# Reading a Nanobody Interface on a PqqD-Family Chaperone, Mutation by Mutation

The target is a PqqD-family chaperone for lasso peptide biosynthesis, from Clostridium; the chain shown may be one domain of it. Proteins of this family typically recognise the leader region of a precursor peptide.

Target sequence: MVSKLISLDSIVSQKEDVDVTELNKEKIMMDLDKGKYFMLNETGSAIWDTINEPKSVSEIIESIIKEYDIDRETCESTVLEYLEKLRHEEIVFIN

The binder is a nanobody of 126 residues.

Starting design: QVQLQESGGGLVQAGGSLRLSCAASERTLSNFVFGWFRQGPGKEREFAAAIFVAIDKTYYADSVKGRFTISRDNDKNTVYLQMNSLKPDDTAVYYCAANDLNGSGSITDEDGYDYWGQGTQVTVSS

Structure prediction before any mutation:
């Protein structure tokens, strides 16, 4: 099934029953419902941490830019690409 | 490569207890997720318990929750399965399994584990 493209106004929320544990600068995400785990690298961890409550993609990008001093165009493409990965793993929900 | 060796199996009365051990050749258990699987007579091998050593998190199949406890001793490079309130249905060959923590994987499917022990028989008499 082809997923709807994520846009800057898409609302992102975290799946609630995911166990998240820090391991160095990464995270181990464990989805007990599915019996699966997924490692987040440093970039994914930073993005995940900005979604402490449902937020638009624009808000996530602004938070990252403010903290990491990265140009907006690069940040947008990176965030959108990573959010697609997180949606594919079903640990975030869009809209 | 990691080599795994189970021990501690045997014959026990229903209601009894056994502790299984899984000795690992790898010196650092924290790089791995460990699982215990079991295969009863005429059945497919099924998940029983797992531990993510680095974060000390455990997971159990519904059929063993409250009765089995997975744990580890890093100094001895050993993972344990404490089995209490044993039932005849727990009769099986128990296998220790392990996988490197990387990317993504399955906690409950045997395909999620690359390294396997030879198994130890547990027989629970009624």
């Amino acid at each position: 099934m082809v997923s709807k493209l994520i846009s800057l106004d898409s609302i992102v929320s975290q799946k609630e029953d995911v166990d998240v544990t820090e391991l160095n600068k990464e995270k181990i995400m464990m989805d007990l419902d599915k019996g699966k785990y997924f490692m987040l690298n440093e970039t994914g961890s930073a993005i995940w941490d900005t979604i402490n409550e449902p937020k638009s993609v624009s808000e996530i990008i602004e938070s990252i830019i403010k903290e990491y001093d990265i140009d907006r165009e690069t940040c947008e493409s990176t965030v959108l690409e990573y959010l697609e990965k997180l949606r594919h793993e079903e640990i975030v929900f869009i809209n | 490569q990691v080599q795994l060796q189970e021990s501690g199996g045997g014959l026990v009365q229903a209601g009894g207890s056994l502790r299984l051990s899984c000795a690992a050749s790898e010196r650092t258990l924290s790089n791995f997720v460990f699982g215990w699987f079991r295969q009863g007579p005429g059945k497919e091998r099924e998940f029983a318990a797992a531990i993510f050593v680095a974060i000390d998190k455990t997971y159990y199949a519904d059929s063993v929750k409250g009765r089995f406890t997975i744990s580890r001793d890093n100094d001895k490079n050993t993972v344990y399965l404490q089995m209490n309130s044993l039932k005849p249905d727990d009769t099986a060959v128990y296998y220790c399994a392990a996988n490197d923590l990387n990317g993504s994987g399955s906690i409950t499917d045997e395909d999620g584990y690359d390294y396997w022990g030879q198994g130890t028989q547990v027989t629970v008499s009624s």

Nothing here has been tested at the bench: the structures and the effects on binding all come from computer predictions. Numbering runs sequentially along each chain, not by an antibody scheme.

The modelled site is mostly target strand, D19 to L23 and I28 to M39, with K85 on a helix nearby. The binder's CDR3 runs along target G35 to M39. There G103, G105 and I107 form backbone-to-backbone hydrogen bonds with target M39, Y37 and G35, while the side chain of S106 hydrogen-bonds to the backbone of G35. From CDR2, F52 packs against target I28, M30 and Y37, A54 against L23, I55 against T21 and I28, and Y59 against M30 and L32. In each round, mutations are made to the best design so far, the parent.

## Round 1: positions 105 and 107

What happens when CDR3 takes G to P at position 105 and I to M at position 107? In the parent, both residues share backbone hydrogen bonds with the target, G105 with Y37 and I107 with G35, and I107 also packs on G35 and K36.

Result: The pair is predicted to be damaging, and the parent stays. Neither new residue settles into a reliable modelled position. A likely reason is that proline is rigid and has less capacity for backbone hydrogen bonding, though the methionine changed at the same time.

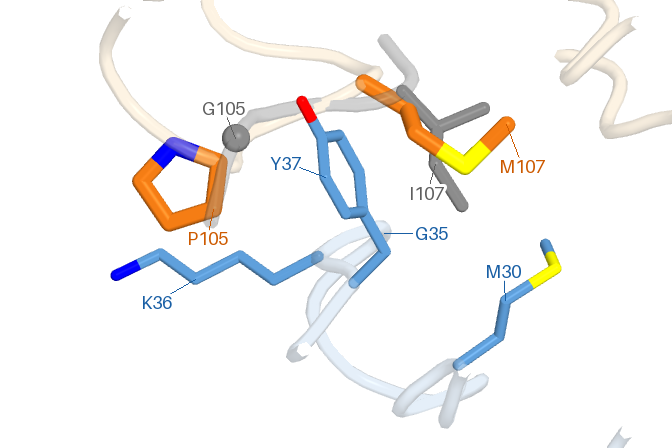
Close-up of I to M at position 107 and G to P at position 105, with the old side chains gray, the new ones orange and target residues M30, G35, K36 and Y37 blue. Here and below, any dashes link polar atoms that lie close in one sampled model; a bond that most other predictions lack is treated as absent in the text.

## Round 2: position 103

G103 has no side chain and meets target M39 through its backbone. What does G to E at position 103 do?

Result: This mutation is predicted to be advantageous, and its design becomes the parent. E103 keeps the backbone bond with M39 and adds a salt bridge with target K85, a sensible match of opposite charges that probably helps. Nearby, the backbones of N102 and T108 gain hydrogen bonds to target Y37 and G35, while N99 loses its bond to Y37 and A54 its packing on L23.

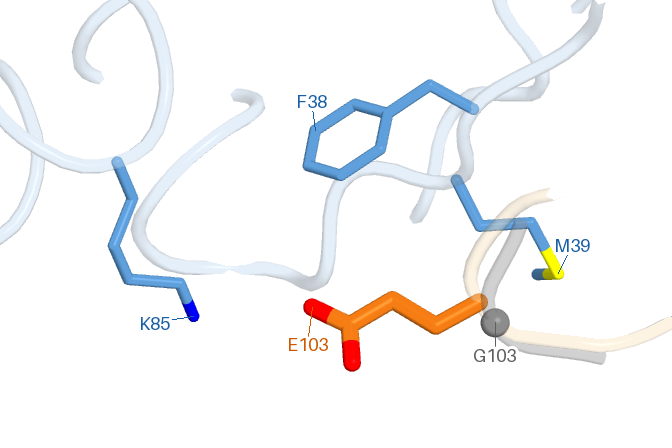
Close-up of G to E at position 103, with target residues F38, M39 and K85.

## Round 3: position 102

N102, beside the new glutamate, now hydrogen-bonds to target Y37 through its backbone. Can it go from N to R?

Result: The mutation is tolerated, ranking level with the parent, which is kept. R102 forms a salt bridge with target E26 and packs on M39, but its backbone bond to Y37 disappears, as does E103's backbone bond with M39. The gains and losses may roughly cancel.

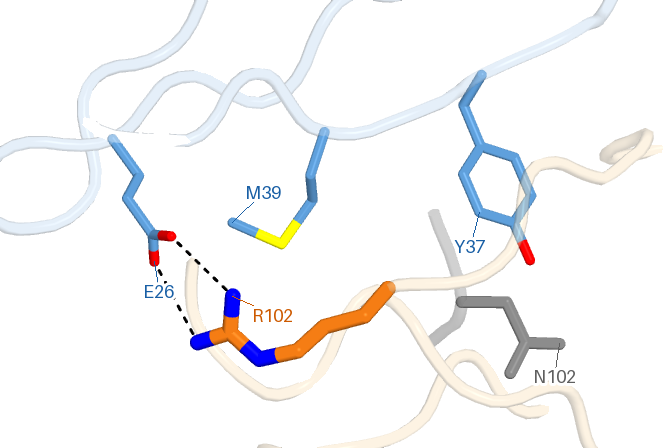
Close-up of N to R at position 102, with target residues E26, Y37 and M39.

## Round 4: positions 100, 102 and 106

Three CDR3 mutations come together: D to S at position 100, N to G at position 102 and S to R at position 106. D100 makes only slight contact with target Y37, N102 bonds to Y37 through its backbone, and the S106 side chain bonds to the backbone of G35. Does the loop absorb all three?

Result: It does; the set is predicted to be tolerated, with no gain, so the parent is unchanged. G102 keeps the bond to Y37, as might be expected of a contact that needs no side chain. R106 gives up the bond to G35 and lies against target K36 instead.

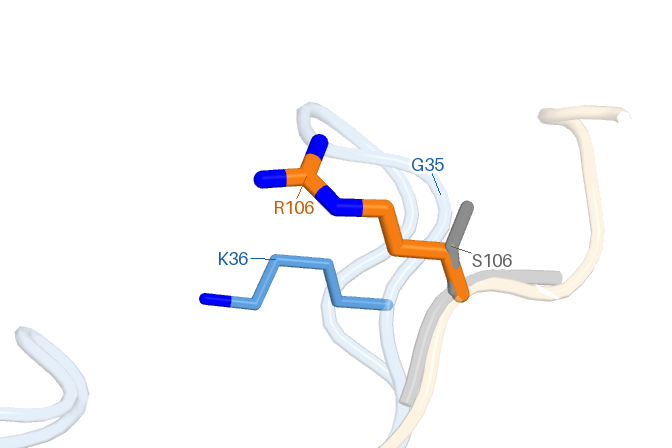
Close-up of S to R at position 106, with target residues G35 and K36.

## Round 5: positions 102, 104 and 105

Now consider N to S at position 102, S to H at position 104 and G to P at position 105. In the parent, N102 and G105 both reach target Y37 through their backbones, and S104 packs on F38. How does this stretch respond?

Result: The combination ranks far lower, and the parent stays. None of the three new residues has a dependable modelled position. Proline's poor fit to a backbone-bonded position is again a plausible contributor, but the trial cannot separate it from the other two changes.

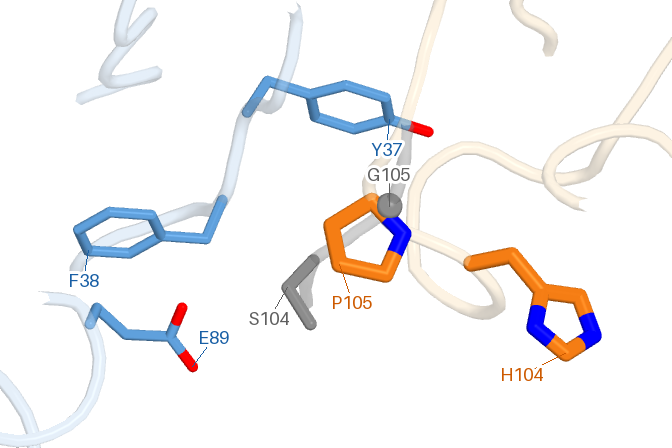
Close-up of G to P at position 105 and S to H at position 104, with target residues Y37, F38 and E89.

## Round 6: positions 54, 55 and 111

In CDR2, A54 grazes target L23, while I55 packs on T21, L23, I28 and M30. D111, in CDR3, has no steady contact with the target. What follows from A to I at position 54, I to T at position 55 and D to G at position 111?

Result: Together they are predicted to be advantageous, and all three enter the parent. I54 now packs firmly on L23, while T55 keeps only T21. The larger, greasy isoleucine suits a leucine neighbour, which may help, but no single mutation can claim the improvement.

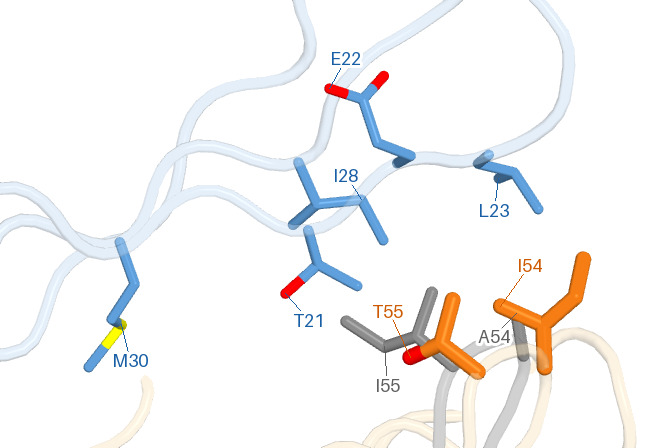
Close-up of I to T at position 55 and A to I at position 54, with target residues T21, E22, L23, I28 and M30.

## Round 7: position 102

With the new parent in place, N to R at position 102 is made again, alone. N102 still bonds to target Y37 through its backbone. Does the changed background matter?

Result: Here the mutation is strongly damaging by prediction, and the parent remains. R102 packs on target M39 but has no salt bridge with E26. Backbone bonds from positions 102, 103 and 108 to the target are lost, although V33 and N99 gain contacts with Y37. These contacts only partly explain so large a drop.

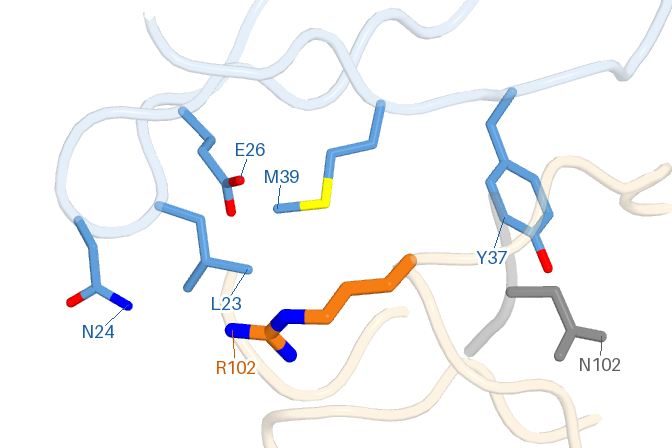
Close-up of N to R at position 102, with target residues L23, N24, E26, Y37 and M39.

## Round 8: positions 52, 54 and 57

F52 packs on target I28 and Y37, I54 packs on L23, and K57 forms a salt bridge with D19. What if CDR2 becomes more polar, with F to Q at position 52, I to R at position 54 and K to R at position 57?

Result: The trio ranks far lower, so the parent is kept. The model finds no reliable placement for any of the new side chains. Putting polar or charged groups where greasy ones packed is a probable cause, while K to R at least preserves the positive charge.

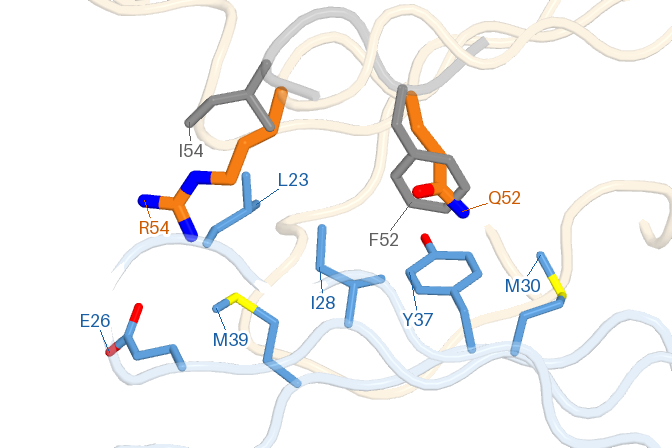
Close-up of I to R at position 54 and F to Q at position 52, with target residues L23, E26, I28, M30, Y37 and M39.

## Round 9: positions 55, 101 and 106

Next come T to K at position 55, L to K at position 101 and S to D at position 106. T55 packs on target T21, L101 on Y37 and M39, and the S106 side chain bonds to the backbone of G35. Can the interface accommodate these charges?

Result: The set is predicted to be severely damaging, and the parent stands. K55 does well locally, keeping T21 and bonding to the backbone of target E22. K101 loses all steady contact, plausibly because a charged lysine is a poor substitute for leucine in a greasy spot. D106 trades its bond to G35 for packing on K36.

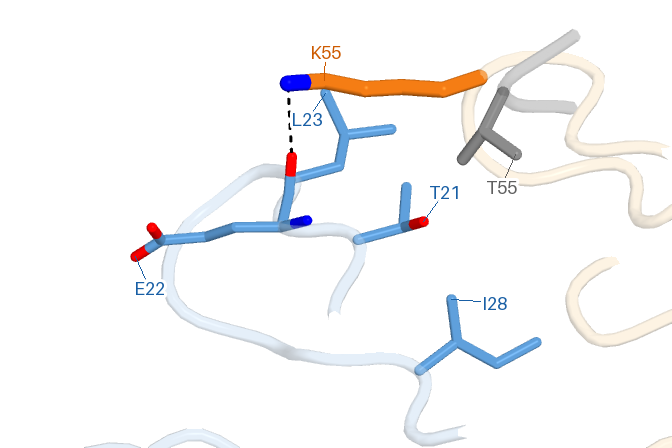
Close-up of T to K at position 55, with target residues T21, E22, L23 and I28.

## Round 10: positions 101, 106 and 107

Two of the next mutations exchange one greasy residue for another: L to I at position 101 and I to L at position 107. The other is S to D at position 106. I107 packs on target M30 and Y37 and shares a backbone bond with G35. Is keeping the greasiness enough?

Result: Not in this combination, which ranks far lower and leaves the parent in place. I101 loses target M39 but gains I28; L107 keeps its backbone bond but loses M30. D106 again loses the bond to G35. Side-chain shape may matter as well as greasiness, but the three effects are not separated.

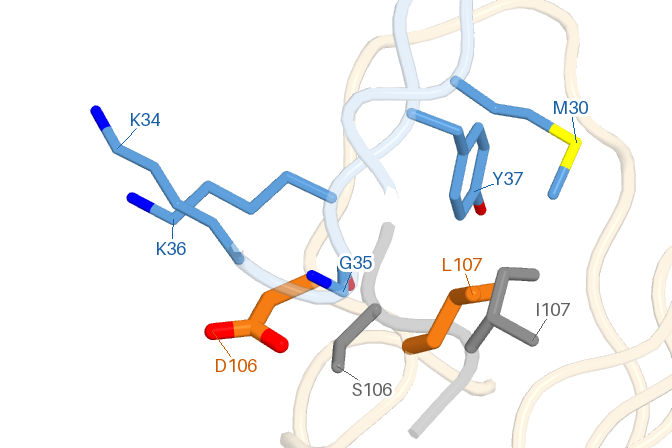
Close-up of I to L at position 107 and S to D at position 106, with target residues M30, K34, G35, K36 and Y37.

## Round 11: positions 52, 100 and 107

What do F to Y at position 52, D to W at position 100 and I to L at position 107 do together? F52 packs on target I28 and Y37, D100 only brushes Y37, and I107 holds M30, Y37 and G35.

Result: They are predicted to be highly damaging, and the parent is retained. Yet all three new residues keep the listed contacts of the old ones, and the main loss is T108's backbone bond with target G35. The contacts do not account for the size of the drop.

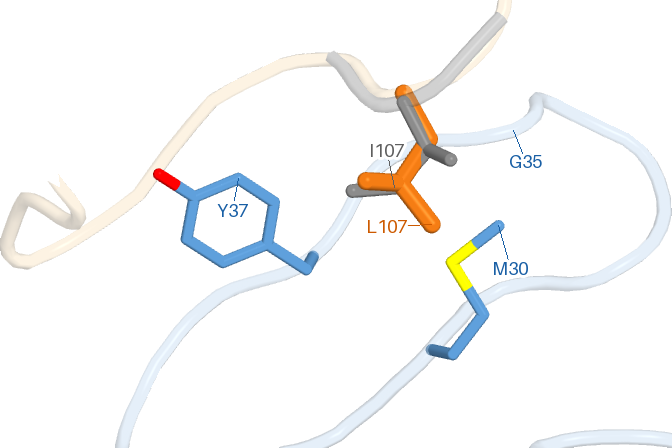
Close-up of I to L at position 107, with target residues M30, G35 and Y37.

## Round 12: positions 99 and 100

At the start of CDR3, N99 has no steady contact with the target, and D100 only brushes Y37. What do N to Q at position 99 and D to R at position 100 change?

Result: The pair ranks higher and becomes part of the parent. Q99 now touches target Y37 lightly, perhaps because it is longer than asparagine, and R100 does no more than D100 did. The E103 salt bridge with K85, absent from the previous parent's model, is present again, while T108 loses its backbone bond with G35. Such small changes explain little, and the two mutations share the credit.

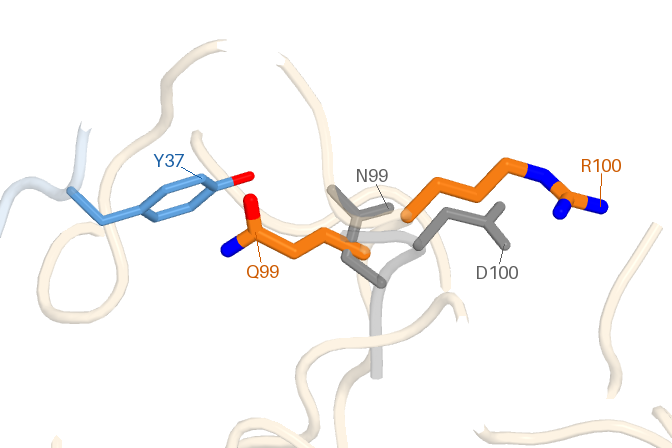
Close-up of D to R at position 100 and N to Q at position 99, with target residue Y37.

## Round 13: positions 52 and 112

F52 still packs on target I28 and Y37; G112 has no steady contact. What is the effect of F to I at position 52 with G to E at position 112?

Result: The two are predicted to be damaging, so the parent holds. I52 makes only slight contact with target I28, M30 and Y37, and E112 makes none. The smaller side chain, without an aromatic ring, probably fills the space less well. The salt bridge between E103 and K85 is also lost.

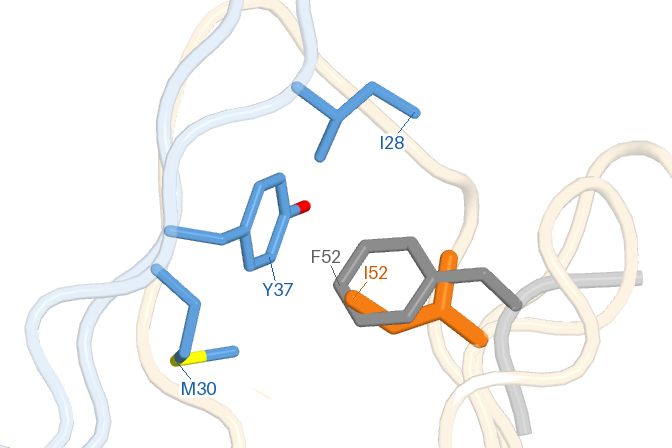
Close-up of F to I at position 52, with target residues I28, M30 and Y37.

## Round 14: position 52

What does F to I at position 52 do without any partner?

Result: It ranks lower by itself, and the parent is unchanged. I52 packs on target I28 but no longer on Y37, consistent with the loss of aromatic bulk. Y59 also loses its packing on D19, and S106 its bond to the backbone of G35. This mutation is therefore enough to cause a predicted loss without a change at position 112.

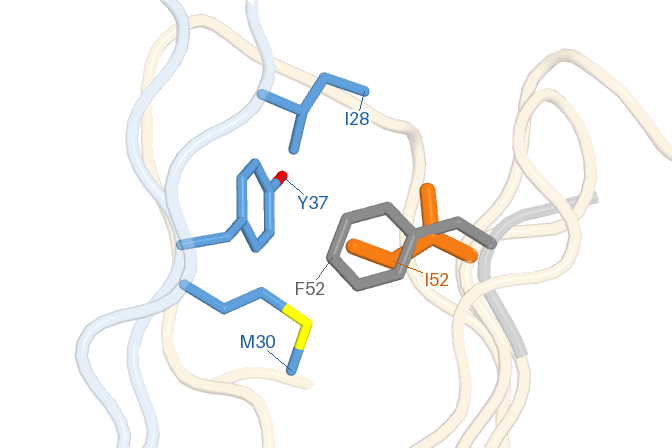
Close-up of F to I at position 52 made alone, with target residues I28, M30 and Y37.

## Round 15: positions 30, 57 and 102

S30, in CDR1, has no steady contact, K57 forms a salt bridge with target D19, and N102 uses its backbone to reach Y37. Are S to N at position 30, K to S at position 57 and N to R at position 102 acceptable together?

Result: They are tolerated, ranking about level with the parent, which stays. S57 cannot form a salt bridge but hydrogen-bonds to target T21. R102 keeps the backbone bond to Y37, and Q99 gains one to the same residue. These may offset the lost salt bridges of K57 and E103.

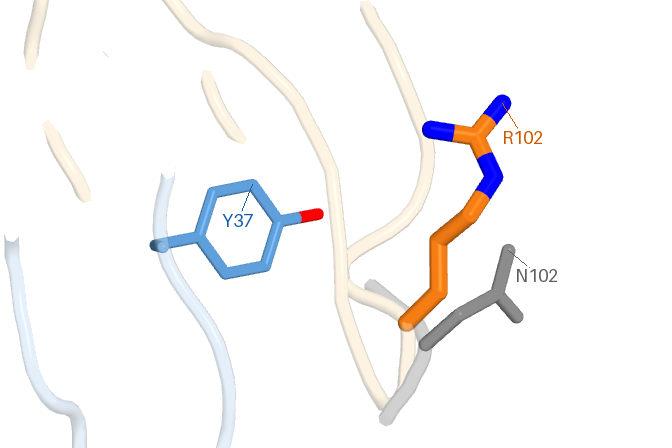
Close-up of N to R at position 102, with target residue Y37.

## Round 16: positions 57 and 107

How does K to S at position 57 fare beside I to V at position 107? K57 pairs with target D19, and I107 packs on M30 and Y37 while sharing a backbone bond with G35.

Result: This pair ranks far lower, and the parent is kept. S57 hydrogen-bonds to D19, and V107 retains its backbone bond but packs only on G35. Valine is smaller than isoleucine, which may explain the lost packing. Y59 also loses its contacts with D19, and F52 its packing on I28.

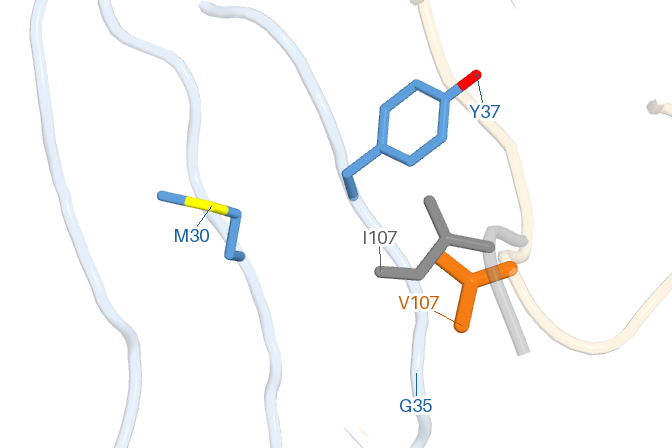
Close-up of I to V at position 107, with target residues M30, G35 and Y37.

## Round 17: positions 54, 105 and 106

I54 packs on target L23, G105 shares a backbone bond with Y37, and the S106 side chain bonds to the backbone of G35. What do I to Y at position 54, G to I at position 105 and S to T at position 106 do?

Result: Together they are predicted to be strongly damaging, and the parent remains. No new residue has a trustworthy modelled position. Added bulk at the glycine is one possible problem, but the mutations are not tested apart.

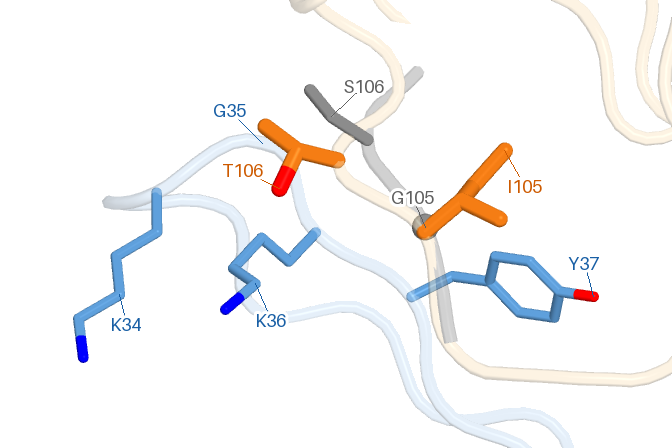
Close-up of G to I at position 105 and S to T at position 106, with target residues K34, G35, K36 and Y37.

## Round 18: positions 57, 102 and 112

What happens with K to S at position 57, N to R at position 102 and G to E at position 112? K57 has its salt bridge with target D19, N102 its backbone bond to Y37, and G112 no steady contact.

Result: The set is tolerated, without a gain, so the parent stays. S57 bonds to target T21, R102 keeps the backbone bond to Y37, and E112 remains without contact. As a backbone contact, the bond at position 102 can plausibly survive a change of side chain.

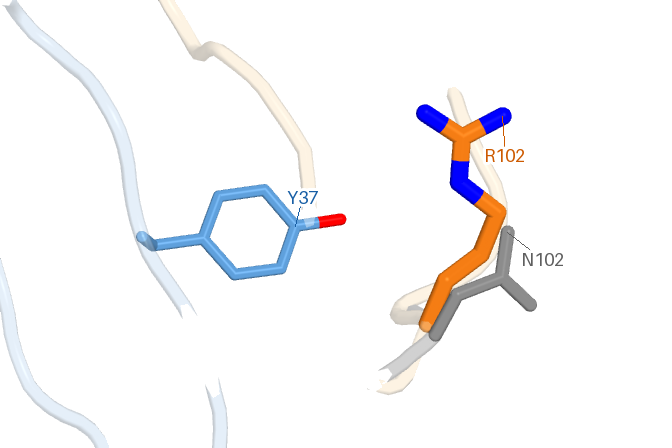
Close-up of N to R at position 102 alongside changes at 57 and 112, with target residue Y37.

## Round 19: position 107

I107 packs on target M30 and Y37 and shares a backbone bond with G35. What does I to V at position 107 do alone?

Result: It is predicted to be damaging, and the parent is kept. V107 retains the backbone bond and the packing on M30 but loses Y37, as a smaller side chain might. Y59 also loses its packing on D19.

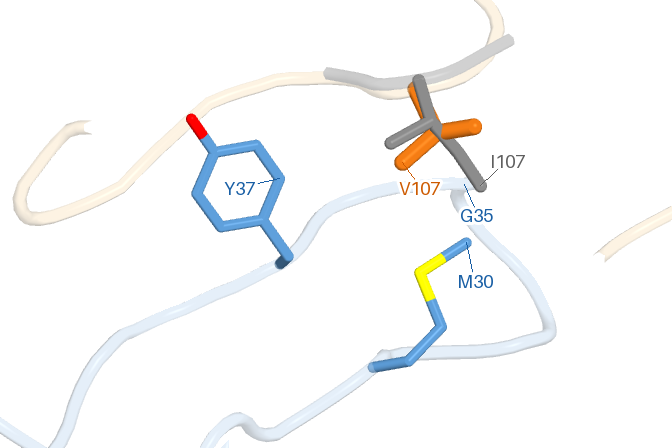
Close-up of I to V at position 107 made alone, with target residues M30, G35 and Y37.

## The best design

The overall best is the parent from round 12, carrying A54I, I55T, N99Q, D100R, G103E and D111G. It is predicted to rank far above the starting design, with a modelled interface of moderate confidence.

Final design: QVQLQESGGGLVQAGGSLRLSCAASERTLSNFVFGWFRQGPGKEREFAAAIFVITDKTYYADSVKGRFTISRDNDKNTVYLQMNSLKPDDTAVYYCAAQRLNESGSITDEGGYDYWGQGTQVTVSS

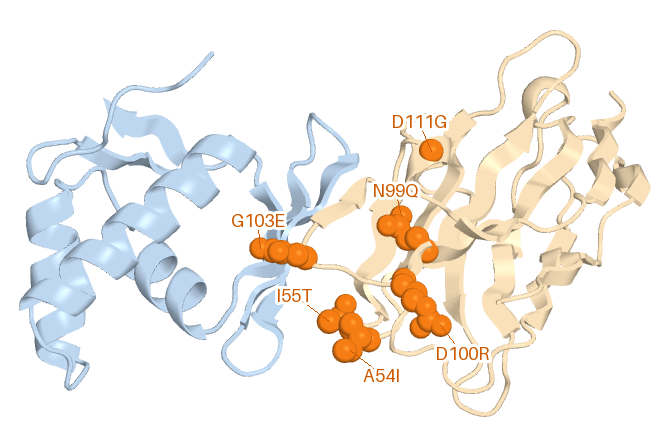
The whole final complex, with the target pale blue, the binder pale orange and the side chains that differ from the start as orange spheres.

## What this target wants from a binder

The predictions favor a CDR3 that lies along target G35 to M39 and keeps its backbone bonds. Binder position 105 is best left as glycine: proline and isoleucine appear only in losing sets, though never alone. Position 107 favors isoleucine. Valine is damaging alone, while methionine and leucine fail only in company. At 101, leucine is the safe choice, since lysine and isoleucine both occur in losing combinations.

Position 103 offers the clearest gain, with glutamate placed to meet target K85, although that salt bridge comes and goes between models. Position 102 depends on its surroundings: arginine is tolerated in some backgrounds and strongly damaging in another. Serine at 106 bonds to the backbone of G35; arginine is tolerated there in one set, while aspartate and threonine appear only in losing ones.

In CDR2, position 52 wants the aromatic bulk of phenylalanine against target I28 and Y37. Isoleucine loses rank alone, and tyrosine and glutamine fail only in combinations. Isoleucine at 54 suits target L23, and threonine at 55 sits well beside T21, but their benefit was seen only together with D111G. Lysine at 57 can pair with target D19, yet serine is tolerated in two sets, so that charge looks useful but not essential.

Above all, avoid putting polar or charged groups in place of the greasy contacts, and avoid crowding the glycine at 105.